# Substitutions in a minibinder against a Bacteroidota thioredoxin family protein

The binder covers a surface of a thioredoxin family protein from Bacteroidota that consists of a short helical stretch and neighboring loops. Nonpolar side chains, including a leucine and a phenylalanine, lie among arginines and acidic residues.

Target sequence: MADMAQGNTQELQVLVFQRNDCSVCHAIEPKLKELFSRYALLQVKWIDVEEIPEMAGRYLVFTVPAVLLLYEGKEQFRLVRNFALSELEQKINKVLQYF

Starting binder, 91 residues: DNRVKLLIKILYYQVEHFLKQYPENLPEAKKAKAELKKLLNDKDMSKKELKKKVIKLLKKYIKETDDDTDEVKKFKEIAEEALEEFEDIPN

This is the structural model for those sequences.
Amino acid sequence: MADMAQGNTQELQVLVFQRNDCSVCHAIEPKLKELFSRYALLQVKWIDVEEIPEMAGRYLVFTVPAVLLLYEGKEQFRLVRNFALSELEQKINKVLQYF
Amino acid sequence: DNRVKLLIKILYYQVEHFLKQYPENLPEAKKAKAELKKLLNDKDMSKKELKKKVIKLLKKYIKETDDDTDEVKKFKEIAEEALEEFEDIPN
Repeated sequence: MADMAQGNTQELQVLVFQRNDCSVCHAIEPKLKELFSRYALLQVKWIDVEEIPEMAGRYLVFTVPAVLLLYEGKEQFRLVRNFALSELEQKINKVLQYF
Repeated sequence: DNRVKLLIKILYYQVEHFLKQYPENLPEAKKAKAELKKLLNDKDMSKKELKKKVIKLLKKYIKETDDDTDEVKKFKEIAEEALEEFEDIPN
């Protein structure tokens, strides 16, 4: 699976920033996993901001949960803290209409 | 609870990353980085004291920073977002 990431899969990446003691993060995580499983083109990385605070700094993520969609390393959108799964799905679909 | 120290670490790295994009143009951001590092290195301060000091620091930079360039506006936005997060932490 990792060996197949050289081309198209590196073009669409989802970063999910979370924290272990974040109740909102725990409540939404299984729903996010189900949602993302419906999109074969997404490479999803789950980032614990306590384990890797440098990544939160690099991507300027201060508020969790946060979901960033990147295309070829460029941020297309982000949703932070209080967002509906339907809103996330709509934004993903809007980006994917160009593929 | 390490929440205050975690947020100070994240803010420190945000400011460090920001300064790499805009080196030497933002003396306020350099001062903020140094003050955040001092807070992270202070072993004697309680959670409440750290929270109070970082909130005071952020309010100072938001109030006293002129936003006459795009990079200063971005730095001020970082400070405003961080302030909201620190104010949401229960004591």

Binder helix 1 runs past target V49 and E50, along the target helix from P53 to R58, and over the loop carrying L60 and F62. Binder helix 4 also meets target F62 and reaches target T63 and R81.

All structures and outcomes here are computed predictions, and no binding has been measured. Each mutant is made from the best design so far, called the baseline, and compared with it. Substitutions are always in the binder, and target residues are labeled as such.

## L7F + I10L

In helix 1, L7 lies against target F62, and I10 against target A56 and F62. Predicted affinity decreases, and the starting design remains the baseline. The mutant cannot be placed reliably on the target, so its contacts are unknown. Added bulk or altered branching may spoil the fit, but neither substitution is isolated.

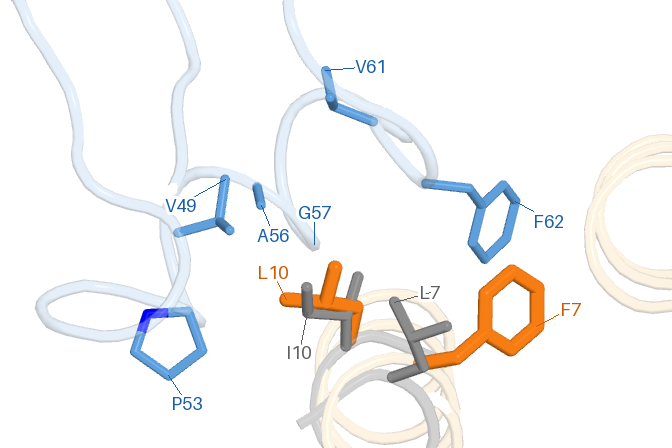
L7F and I10L, with old side chains in gray, new ones in orange, and target residues including A56 and F62 in blue. Dashes in these pictures mark polar contacts in a single prediction; the discussion ignores those that don't recur across predictions.

## D1T + E85L

The terminal D1 has no lasting contact, whereas E85 in helix 4 touches target F62, hydrogen bonds to T63 and forms a salt bridge with R81. Predicted affinity is essentially unchanged, so the baseline stands. T1 grazes target D21 and E50, and L85 keeps only target F62. Binder D88 also loses its bridge to target R81. These charge pairs may contribute little overall, as is common where water competes for them.

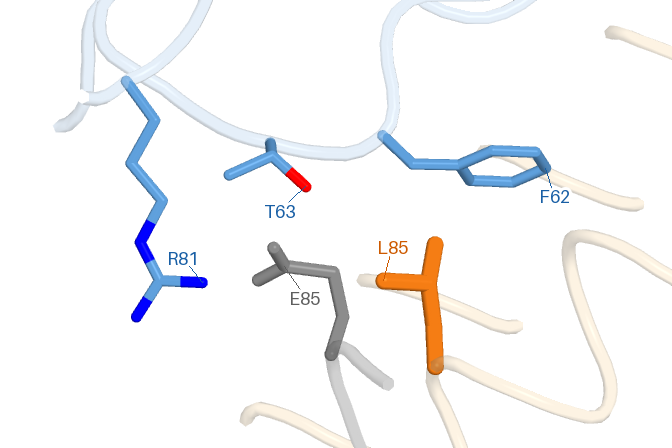
E85L beside target F62, T63 and R81.

## Q14A + F86W

Q14 in helix 1 rests on target G57, L60 and F62, while F86 in helix 4 makes no regular contact. The result is a large predicted gain, and this mutant becomes the baseline.

A14 touches only target G57, W86 stays off the interface, and binder I78 now reaches target L60. Glycine has no side chain, so an alanine opposite it may let the helices settle together without burying a polar amide. This pair alone cannot assign the credit.

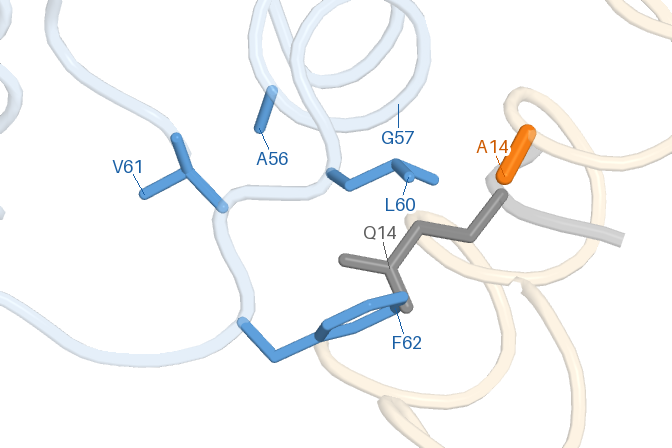
Q14A opposite target G57, L60 and F62.

## I78L + A82L

These helix 4 residues meet the target loop, I78 at L60 and A82 at F62. The mutant is level with the baseline by the score and is set aside. Both leucines keep the same partners, but E85 and D88 lose their salt bridges to target R81. Extra nonpolar surface may offset that loss.

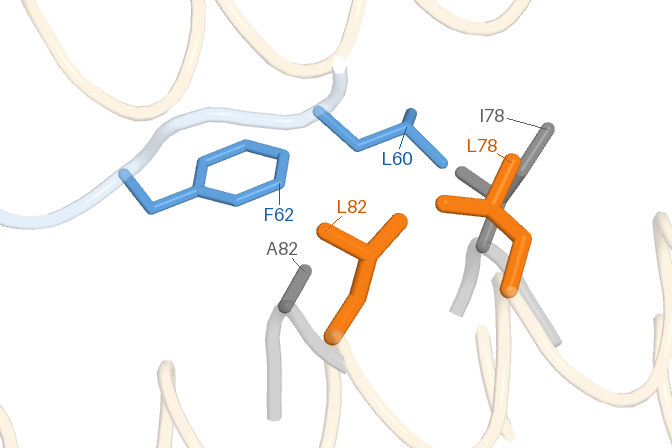
I78L and A82L against target L60 and F62.

## D1S + H17Y

In the baseline, D1 brushes target D21 and E50, and H17 in helix 1 leans on target R58. Predicted affinity increases, and both substitutions are carried forward.

S1 hydrogen bonds to both acidic residues, replacing a negative side chain with a hydroxyl donor. Y17 retains target R58 and offers the arginine a broader aromatic face. Either change could account for the improvement.

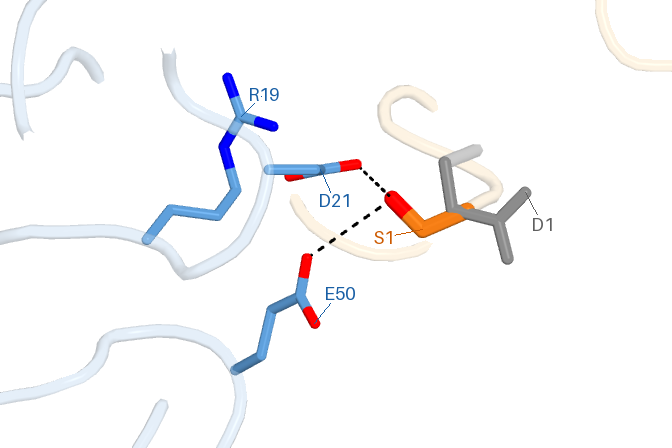
D1S near target R19, D21 and E50.

## E81M + D88R

In helix 4, binder E81 lies on target F62, and D88 pairs with target R81. Together the substitutions are expected to help, and they enter the baseline.

M81 covers both target L60 and F62, where a flexible nonpolar chain plausibly fits better than a carboxylate. R88 lies against target R81 despite their shared charge, and E85 loses its hydrogen bond to target T63. Improved packing appears to outweigh these polar costs.

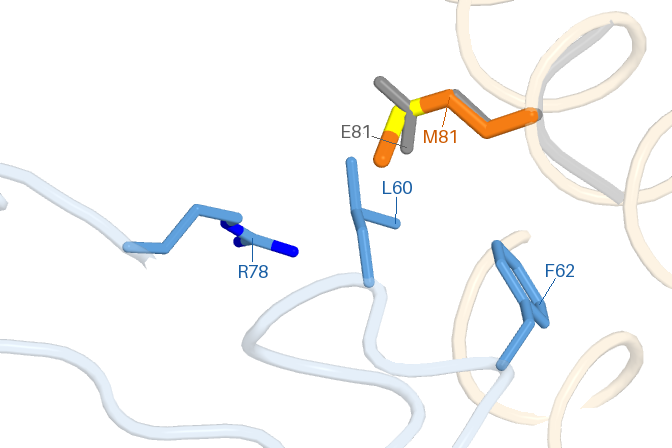
E81M beside target L60, F62 and R78.

## L11F + Y13T

In helix 1, L11 contacts target F62, and Y13 covers target P53 and E54. This mutant is inferior by the score and is dropped. F11 still meets target F62, but T13 reaches only target E54. Losing an aromatic ring against proline is a plausible cause, although crowding at position 11 may contribute.

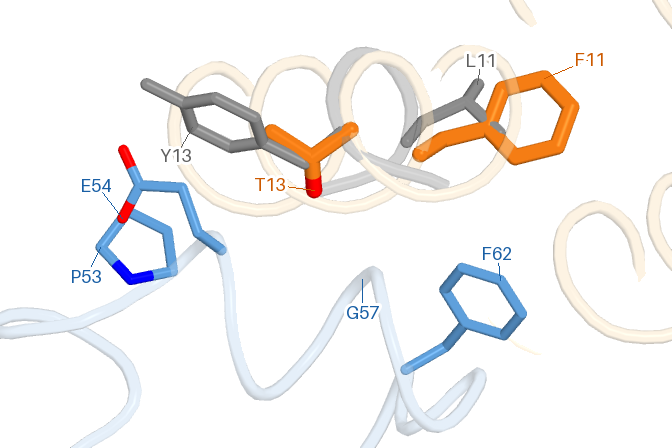
L11F and Y13T with target P53, E54, G57 and F62.

## S1N + E85P

In the current baseline, S1 hydrogen bonds to target E50, while E85 touches target F62 and T63 and pairs with R81. There is no clear predicted gain or loss, and neither substitution is kept. N1 bonds to target D21 instead, and P85 retains only target F62. Proline usually disturbs a helix, so its position near the chain's end may explain the tolerance.

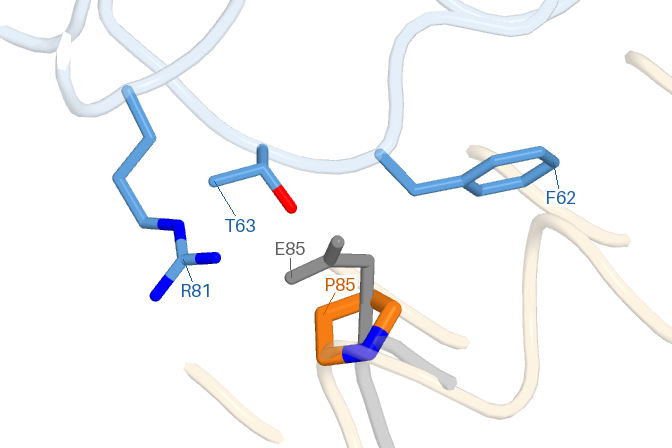
E85P near target F62, T63 and R81.

## E24N

E24 sits in a binder loop with no consistent target partner. Predicted affinity holds steady, and the baseline is retained. N24 also lacks a partner, so removing the charge probably matters little to the interface.

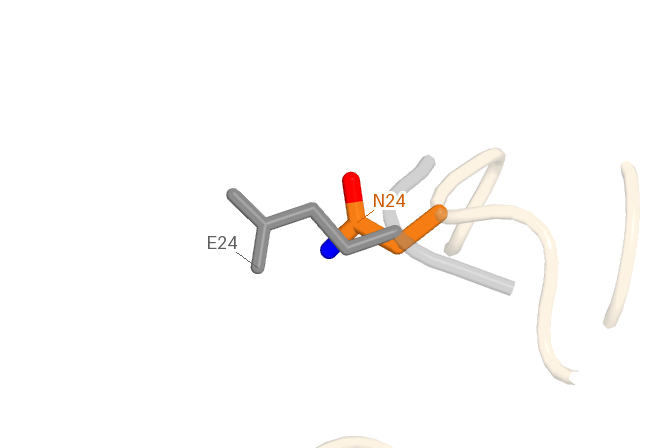
E24N, with no target residue close enough to draw.

## K74R

K74 in helix 4 only skims target L60. The substitution is expected neither to help nor to hurt, and is not adopted. R74 preserves both the positive charge and the marginal contact, which likely explains the tie.

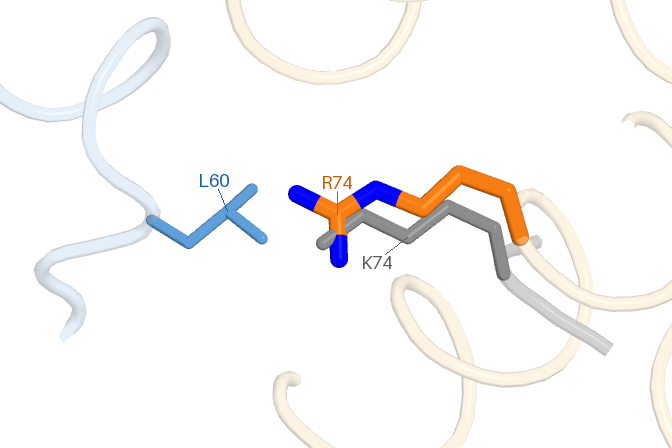
K74R beside target L60.

## I10L + A14I

One helical turn apart, I10 touches target A56 and F62, and A14 faces target G57. Predicted affinity decreases sharply, and the pair is rejected.

L10 shifts to target V49 and T63, while I14 spreads over target G57, L60 and F62. Other contacts appear, including a salt bridge from K9 to target E50, and E85 leaves target T63. The rearrangement suggests that helix 1 is pushed into a poorer position, showing that new contacts need not mean a better fit.

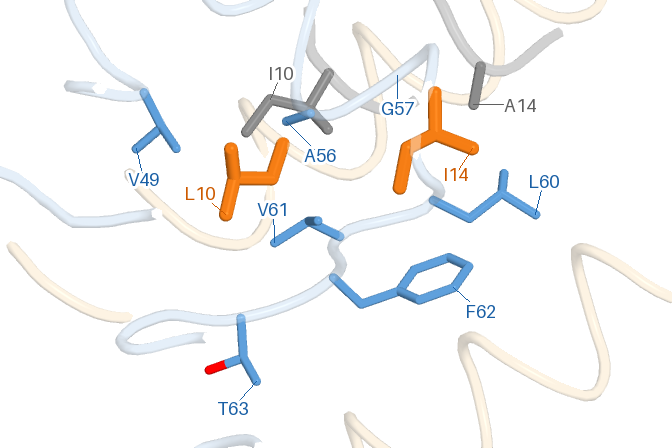
I10L and A14I among target V49, A56, G57, L60, F62 and T63.

## L11V + A82N

L11 and A82 approach target F62 from different helices. A predicted loss follows, leaving the baseline in place. Both new residues still touch that ring, and N82 hydrogen bonds to the backbone of target L60. However, K9 leaves target P53, M81 leaves target F62, and E85 loses its bridge to target R81. The new bond may not repay looser packing and the cost of stripping water from an amide.

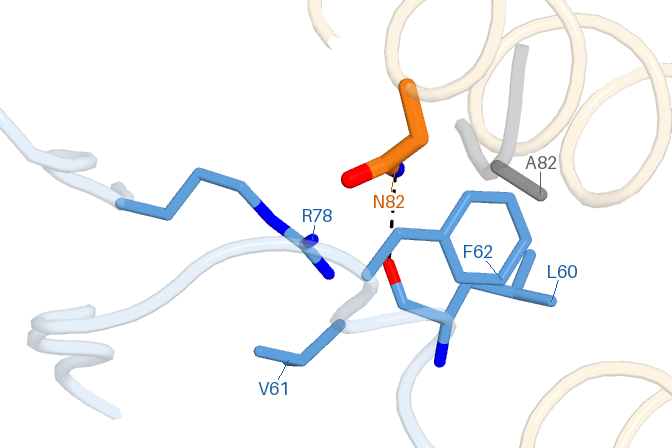
A82N near target L60, V61, F62 and R78, with the old binder laid onto the new pose.

## E84K

E84 belongs to helix 4 but has no persistent target contact. The charge reversal leaves predicted affinity about where it was and is not kept. K84 finds no partner either, which probably explains the indifference to charge.

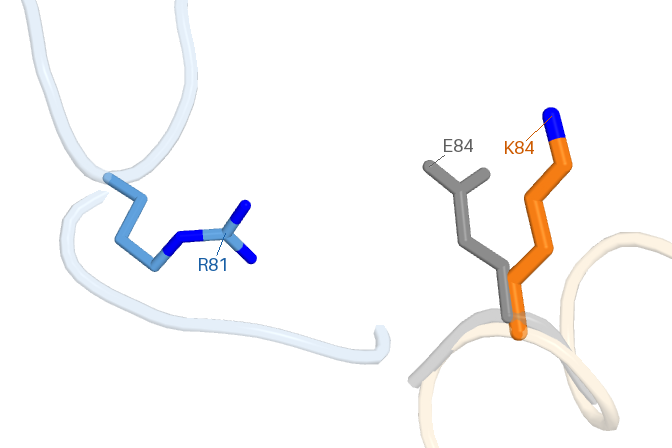
E84K with target R81.

## K9Y + A14E

In helix 1, K9 lies against target P53 and A14 against target G57. The mutant is far inferior by the score and is discarded. No reliable bound arrangement emerges. Forcing a larger, charged side chain against the glycine is a reasonable suspect, though the tyrosine cannot be cleared.

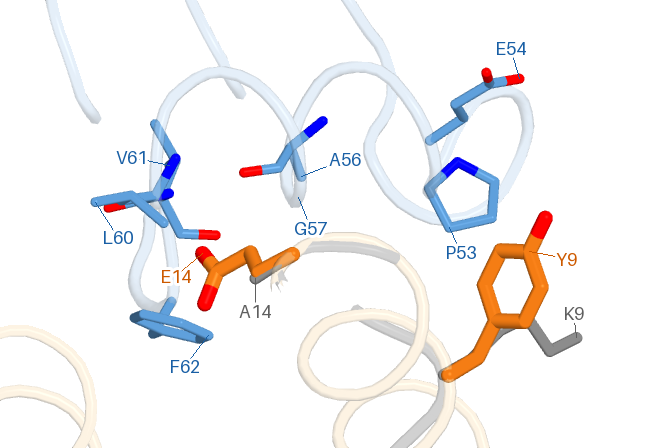
K9Y and A14E laid onto the earlier design's pose, near target P53, G57, L60 and F62.

## A82I

A82 presents its methyl group to target F62. On its own, this substitution is expected to hurt, so alanine stays. I82 still contacts the ring, but E85 loses its contact with target T63 and its salt bridge to R81. Leucine is tolerated here alongside I78L, even with that bridge lost, so isoleucine's branching next to the backbone is a likelier problem than size alone.

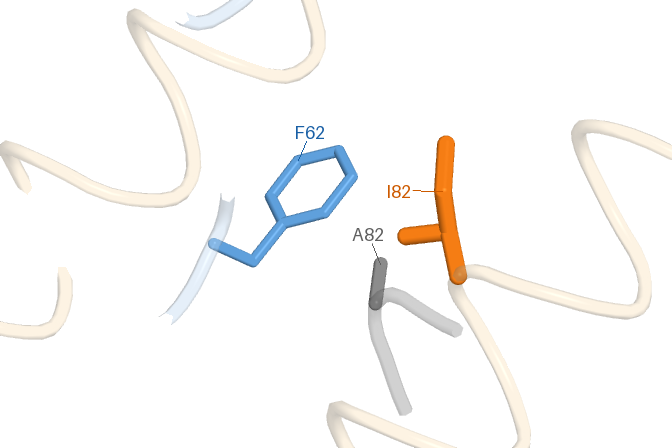
A82I against target F62.

## I10A + E85V

I10 spans target A56 and F62, and E85 engages target F62, T63 and R81. The predicted loss is large, and the baseline is unchanged. A10 and V85 each retain only target F62, and R88 separates from target R81. Because other mutants tolerate leucine or proline at position 85, a gap left at position 10 is the likelier cause, although valine may add to it.

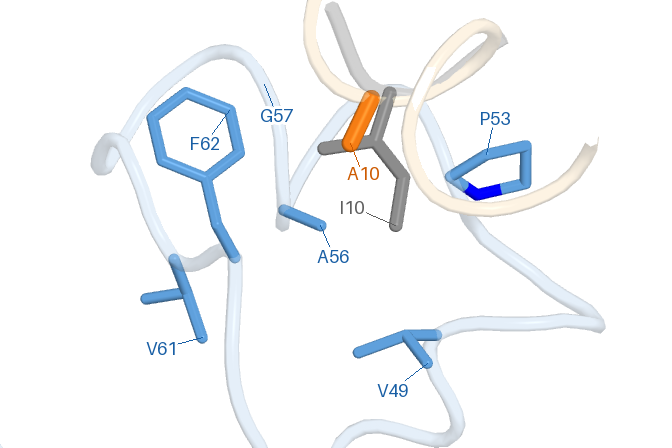
I10A facing target V49, P53, A56 and F62.

## R3H

R3 in helix 1 lies against target R19, bringing two positive charges together. The score does not separate this mutant from the baseline, which keeps arginine. H3 scarcely reaches target R19, and M81 loses target F62. Reduced repulsion may be balanced by reduced packing.

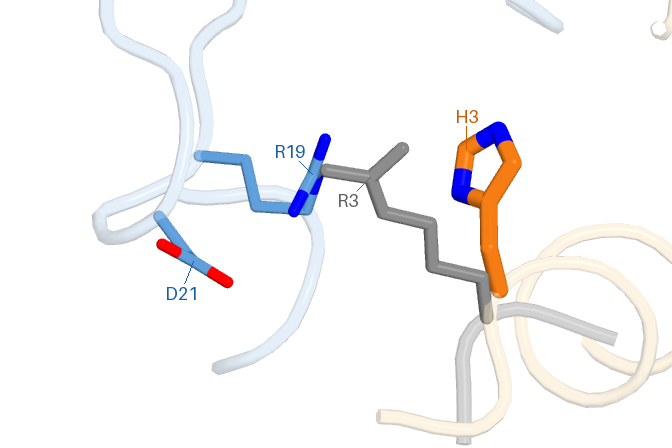
R3H near target R19 and D21.

## I78E + M81D

Binder I78 touches target L60, and binder M81 covers target L60 and F62. Predicted affinity is about the same, and the pair is not carried forward.

Binder E78 contacts target L60 and F62 and forms a salt bridge with target R78. Binder D81 pairs with target R81, and K74 with target E75. Meanwhile, E85 no longer rests on target F62, nor R88 on target R81. A charged network seems able to replace nonpolar packing here without surpassing it.

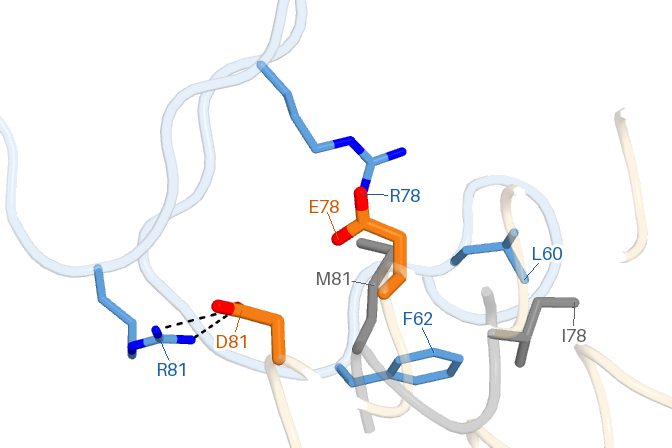
I78E and M81D with target L60, F62, R78 and R81, the old binder laid onto the new pose.

## W86F

W86, introduced together with Q14A, has no stable target contact. Restoring phenylalanine increases predicted affinity, and the mutant becomes the baseline. F86 also stays off the target, so contacts do not explain the result. The reversion does suggest that Q14A drove the earlier predicted gain.

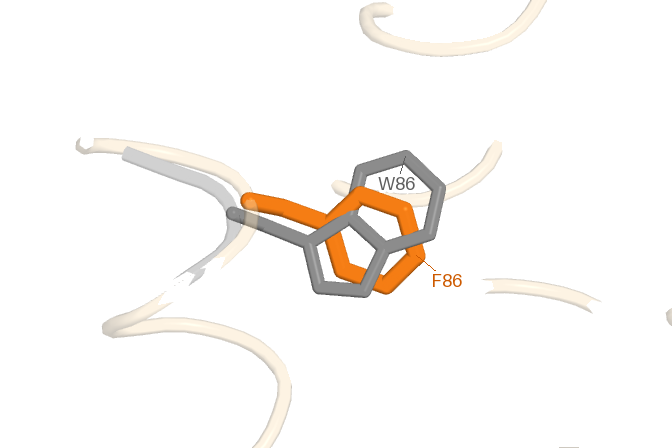
W86F, with no target residue near enough to show.

## D1S + Q14A + H17Y + E81M + D88R

The best design overall carries these five substitutions. It is far superior to the start by the score, and its interface is predicted with confidence.

Final sequence: SNRVKLLIKILYYAVEYFLKQYPENLPEAKKAKAELKKLLNDKDMSKKELKKKVIKLLKKYIKETDDDTDEVKKFKEIAEMALEEFERIPN

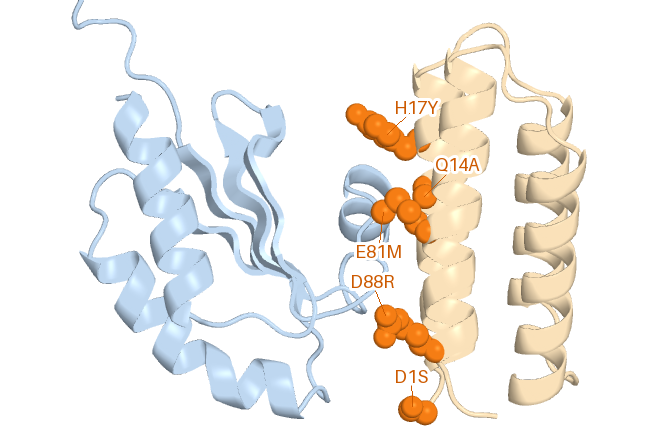
The final complex, with the target in pale blue, the binder in pale orange, and side chains that differ from the start as orange spheres.

The predictions favor a nonpolar cradle around target F62, formed by binder L7, I10, L11, M81 and A82, with I78 and M81 covering target L60. Shape appears to matter most along helix 1. Every mutant that replaces I10 fares worse, and alanine is favored at position 14, opposite target G57, although these comparisons all involve paired substitutions. The favored designs also place tyrosines at 13 and 17, over target P53 and R58, and a neutral hydrogen bond donor at position 1, near target D21 and E50.

The predictions argue against bulky or charged residues at position 14, against shrinking or reshaping I10, and against isoleucine or possibly asparagine at 82. Salt bridges to target R78 and R81 can come and go with little predicted effect, so a close fit around target G57 and F62 takes priority over added charge pairs.